# Fitting a minibinder to the sheet of Cas2

An exposed β-sheet poses a mixed chemical problem: oily and charged side chains lie close together, and a binder must cover them while compensating for the water it displaces. Here the sheet belongs to the CRISPR-associated endoribonuclease Cas2 of Dethiosulfovibrio salsuginis. All structures and outcomes below are computed predictions, not measurements.

Target sequence: MIGMKSFYLVGYDIVSDKRRSKVASIMESFGYRVQYSLFECRLDRRDFGSMVKQLAPYVDKGQGDSIRIYRLCEACVSKAMYYGACPDPWERPEIII

Starting binder: SMITLEQLKQLLEDSEDPFEILQEYIRQNGLNFTPSAMRVMELMLASAKSPEEREAAAEFIAFILRKQMRRQAEEARRRNS

The 81-residue binder lays helices 3 and 4 across the target's Leu9, Leu38 and Tyr70. The loop before helix 3 meets target Gln35, while helix 4 also reaches the target's charged Asp13 and Arg68. Each variant edits the parent, meaning the best binder so far.

## The sheet and its borders

Predicted affinity for the Phe33→Tyr/Ala46→Arg/Glu59→Tyr/Gln68→Glu variant goes down. Binder position 33 still rests against target Gln35, and the new arginine only grazes a target loop. Position 59 loses its salt bridge to target Arg68, and position 68 its hydrogen bond to Gln35. Either loss could contribute.

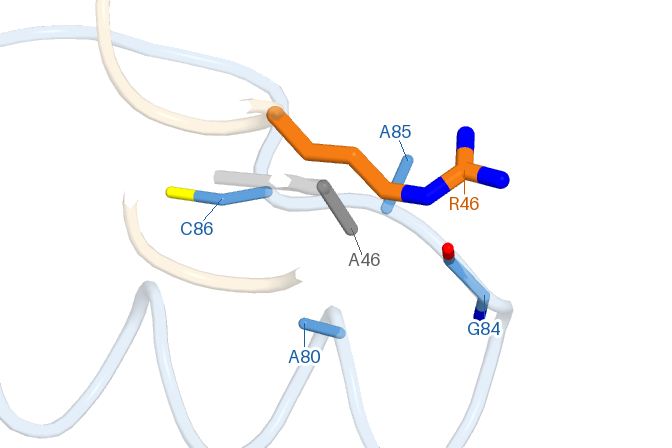
Ala46→Arg near target Ala80, Gly84, Ala85 and Cys86, with the old side chain gray, the new one orange and target residues blue. Throughout, dashed lines are the polar contacts of just the one model drawn; a bond that most other predictions lack is treated as absent in the text.

In the Val40→Glu/Ser47→Glu variant, modelled recognition is far poorer than in the parent, and no reliable pose emerges. The original valine touches target Leu9, and the serine target Leu72. Carboxylates would probably shed water beside these leucines without finding a compensating partner.

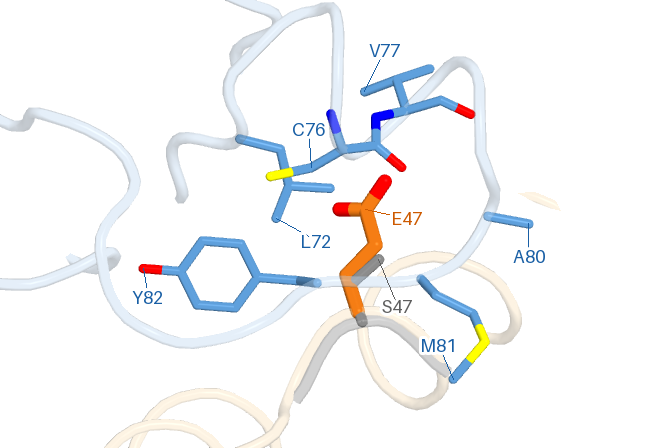
Ser47→Glu, overlaid on the parent's pose, near target Leu72, Cys76 and Val77.

Expected binding after Phe33→Ala/Arg71→Leu is greatly reduced. In the parent, these residues lie against target Gln35 and Tyr36, respectively. Shortening both may strip support from this edge, although the variant cannot be placed well enough to tell.

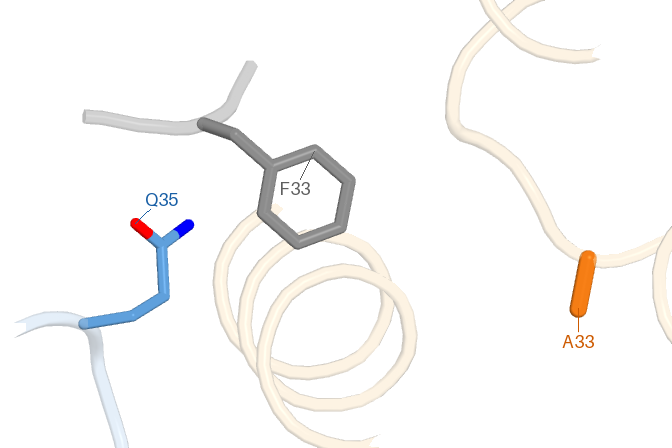
Phe33→Ala, overlaid on the parent's pose, beside target Gln35.

Predicted affinity for Arg70→Lys goes up, making this variant the parent. Either side chain forms a salt bridge with target Asp13, while the bridge from binder Glu59 to target Arg68 disappears. The contacts do not explain the gain.

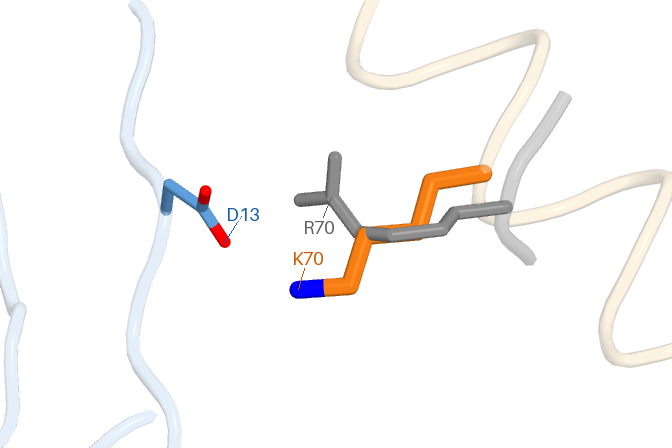
Arg70→Lys beside target Asp13.

## The middle of the sheet

With Phe60→Gln, computed recognition is far poorer, with no dependable pose. The parent's ring sits among target Leu9, Leu38, Arg68, Ile69 and Tyr70. A smaller, polar amide probably cannot replace its broad nonpolar surface.

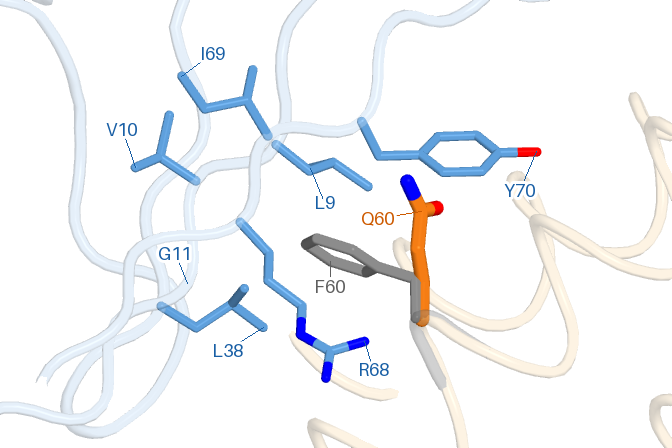
Phe60→Gln, overlaid on the parent's pose, among target Leu9, Leu38, Arg68 and Tyr70.

Binding after Phe60→Lys is also predicted to fall sharply, again without a credible placement. Lysine has a hydrocarbon stem, but would bring positive charge into an oily patch beside target Arg68. Together, these single edits suggest that the phenyl ring anchors the interface.

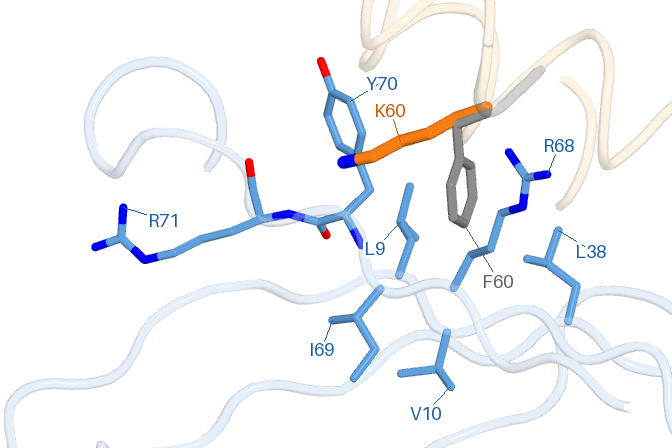
Phe60→Lys, overlaid on the parent's pose, among target Leu9, Leu38, Arg68 and Tyr70.

Predicted affinity for Ala37→Lys/Met44→Glu drops steeply, and the pose becomes uncertain. Binder Ala37 normally tucks against target Gln35, while binder Met44 covers target Leu9 and Tyr70. Crowding by lysine and burial of glutamate are both plausible causes.

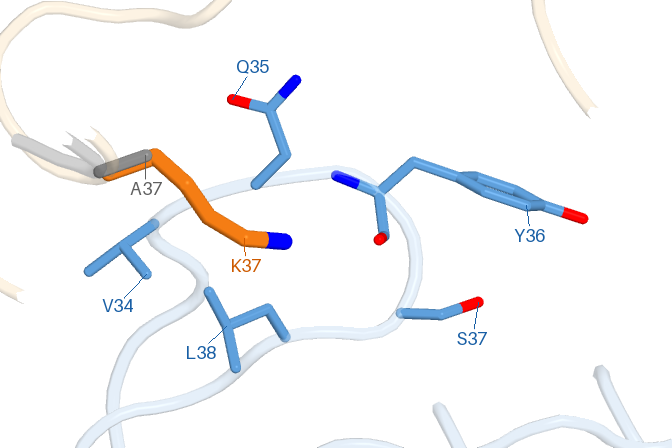
Ala37→Lys, overlaid on the parent's pose, beside target Val34 through Leu38.

## Along helices 3 and 4

In the Val40→Leu/Lys67→Gln variant, modelled recognition improves, and both edits pass into the parent. Leucine keeps the contact with target Leu9 and extends to target Val34, which binder Ser36 stops touching. Glutamine stays against target Asp13 and adds a hydrogen bond to it. The bridge between binder Glu59 and target Arg68 also returns. Fuller packing and better polar pairing may both help, but their contributions cannot be separated.

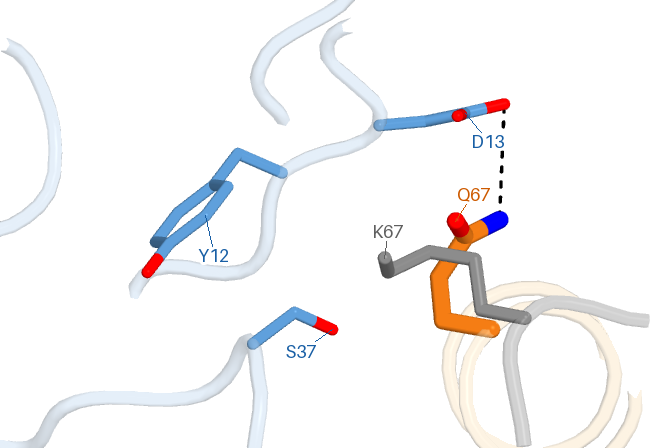
Lys67→Gln near target Tyr12, Asp13 and Ser37.

Expected binding after Gln28→Asp/Phe33→Ile/Leu43→Ile/Ala62→Val improves, and all four edits are carried forward. Binder position 43 trades target Val77 for Leu72 and Cys76. Binder Ile33 keeps the contact with target Gln35, so that contact needs no aromatic ring. Positions 28 and 62 have no persistent target partner before or after.

Unedited residues adjust too. Binder Glu59 settles against target Arg68, and binder Gln67 gives up its hydrogen bond to target Asp13 while gaining contact with target Tyr36 and Ser37. The benefit may lie in this overall fit.

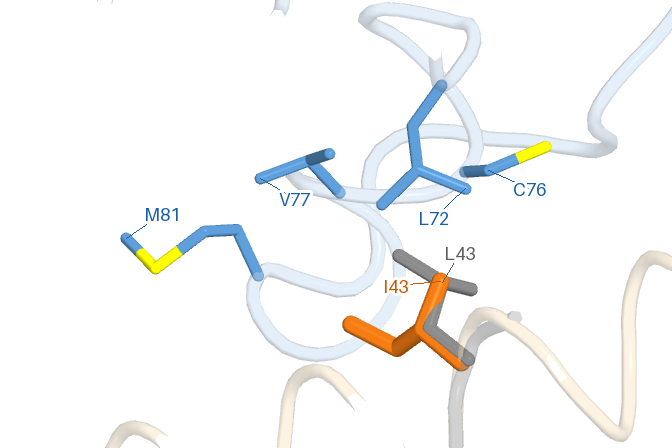
Leu43→Ile among target Leu72, Cys76, Val77 and Met81.

Predicted affinity for Arg39→Met/Met44→Ile/Lys49→Tyr/Glu59→Tyr falls a long way, and the binder shifts. Its Met39 reaches target Cys86, while position 49 stays free. Its Ile44 retains target Leu9 and Tyr70 and adds a backbone hydrogen bond to the latter, but loses target Leu72. Its Tyr59 touches target Arg68 without being able to pair with the charge. The new contacts apparently cannot offset the losses.

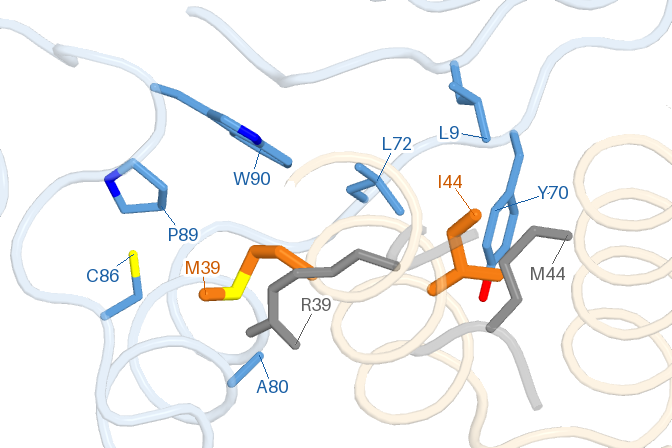
Met44→Ile/Arg39→Met with target Leu9, Tyr70, Leu72 and Cys86.

In the Arg39→Gln/Gln67→Asn variant, computed recognition about equals that of the parent, which is retained. Binder position 39 only skims the target either way. The shorter asparagine keeps target Tyr36 but exchanges packing against Asp13 and Ser37 for a hydrogen bond to the target's Tyr12 backbone, perhaps an even trade.

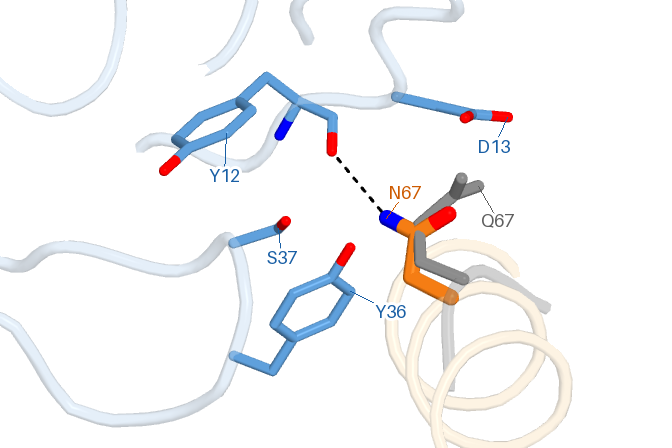
Gln67→Asn near target Tyr12, Asp13, Tyr36 and Ser37.

## Helix 2 of the binder

Predicted binding after Ile26→Val is essentially unchanged, and the edit is not kept. Neither side chain makes lasting contact with the target, so trimming a carbon here plausibly goes unnoticed at the interface.

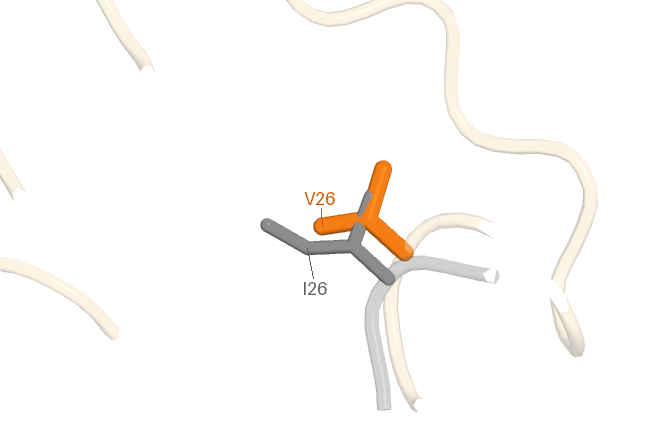
Ile26→Val, with no target residue near enough to draw.

## The aromatic face and its neighbours

Predicted affinity for Ala56→Tyr/Phe63→Arg plunges, leaving no trustworthy pose. The parent's alanine fits against target Pro93, and its Phe63 spans target Gly11, Tyr12, Asp13 and Arg68. Arginine might pair with Asp13, but would also approach the like charge of Arg68 and remove a flat covering surface. The tyrosine may add crowding.

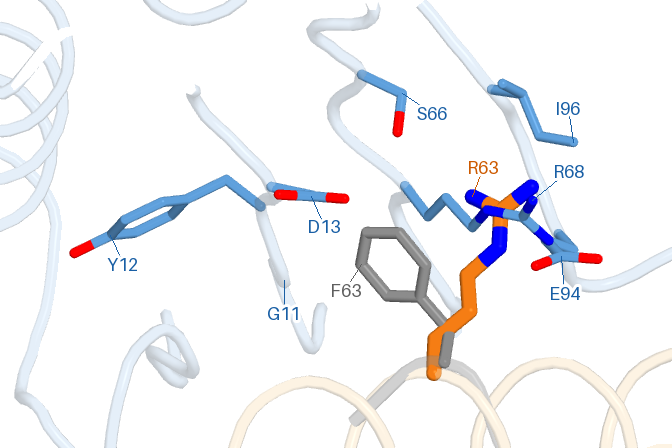
Phe63→Arg, overlaid on the parent's pose, near target Gly11, Tyr12, Asp13 and Arg68.

In the Leu40→Ala/Ser47→Ala/Lys49→Ile/Glu53→Met variant, modelled recognition is poorer. The parent's Leu40 reaches target Phe7, Leu9 and Val34, whereas alanine reaches only Leu9. Binder Glu59 also loses its packing against target Arg68. Binder Ala47, Ile49 and Ser36 gain contact with target Cys76, Tyr83 and Val34, respectively, while position 53 remains marginal. These gains seem unable to repay thinner packing over the sheet.

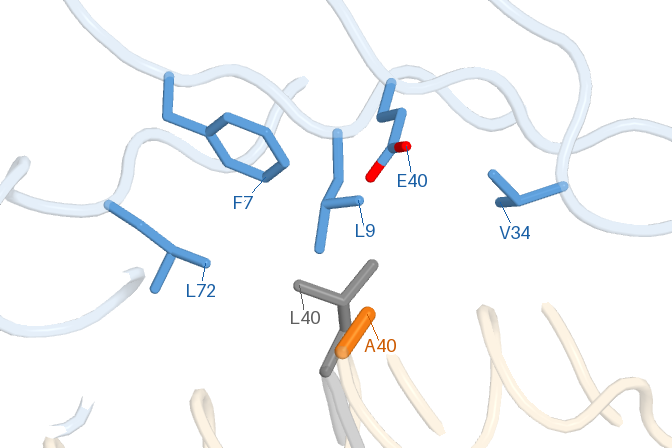
Leu40→Ala with target Phe7, Leu9 and Val34.

Expected binding after Leu40→Val/Glu52→Met/Ala56→Leu/Phe60→Trp is much reduced. Valine gives up target Phe7 and Val34, and position 52 loses a glancing touch on target Arg92. The new leucine meets target Tyr70 and Glu94 in place of Pro93, while tryptophan gains target Gly11 but loses Leu38.

Elsewhere, binder Ile43 and Met44 leave target Leu72, binder Ala57 leaves target Tyr70, and binder Glu59 nears the like charge of target Glu94. The bulkier side chains may be wedging their neighbours out of place.

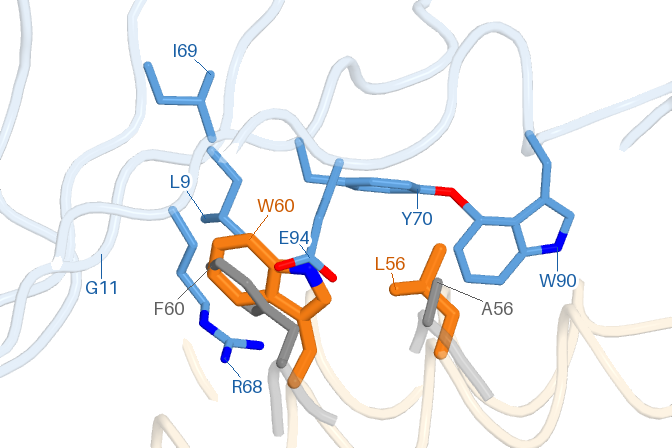
Phe60→Trp/Ala56→Leu among target Leu9, Gly11, Arg68, Tyr70 and Glu94.

Predicted affinity for Ile33→Tyr/Ala56→Asn/Phe63→Gln/Gln67→His goes down sharply. Tyrosine keeps target Gln35, and histidine hydrogen-bonds to target Asp13 and the Tyr12 backbone. However, binder Gln63 retains only target Arg68, the asparagine merely brushes target Pro93, and binder Glu59 loses its packing against Arg68. Extra hydrogen bonds appear to be a poor substitute for that close fit.

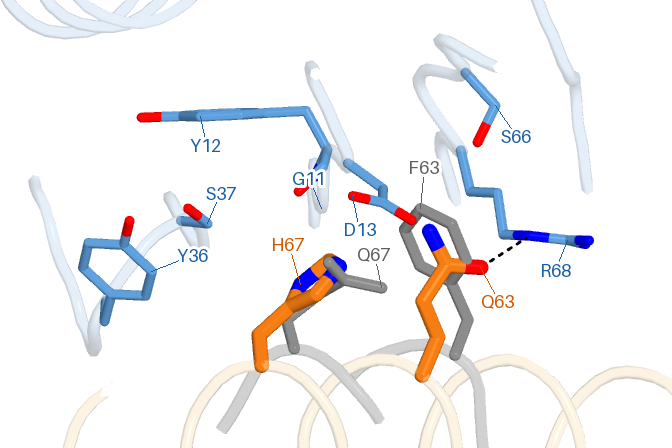
Gln67→His/Phe63→Gln near target Gly11, Tyr12, Asp13, Tyr36 and Arg68.

## The whole interface

The best design carries Gln28→Asp/Phe33→Ile/Val40→Leu/Leu43→Ile/Ala62→Val/Lys67→Gln/Arg70→Lys. Its interface is confidently modelled, and its predicted binding is far better than that of the starting binder.

Final binder: SMITLEQLKQLLEDSEDPFEILQEYIRDNGLNITPSAMRLMEIMLASAKSPEEREAAAEFIVFILRQQMKRQAEEARRRNS

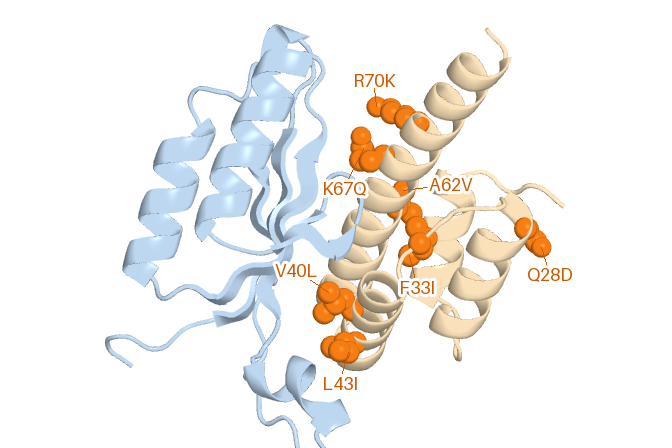
The final complex, with the target pale blue, the binder pale orange and side chains that differ from the start as orange spheres.

The predictions favor a closely fitted nonpolar centre. The clearest case is binder Phe60, over target Leu9, Leu38 and Tyr70. Combined edits suggest, less directly, keeping the binder's flat Phe63, its aliphatic Leu40 and Ile43, its flexible Met44, and small residues at 37 and 56.

Around that centre, they favor matched polar partners: binder Lys70 and a neutral amide at 67 beside target Asp13, and binder Glu59 opposite target Arg68. The best design also holds target Gln35 through hydrogen bonds from the binder's Asn32 backbone, Thr34 and Gln68, with binder Ile33 against it and binder Arg71 against target Tyr36.

The predictions disfavor placing charge over the target's leucines, replacing the central rings with polar side chains, and adding bulk around binder positions 56 and 60. Packing across the sheet is best preserved, even when a new contact at the rim is on offer.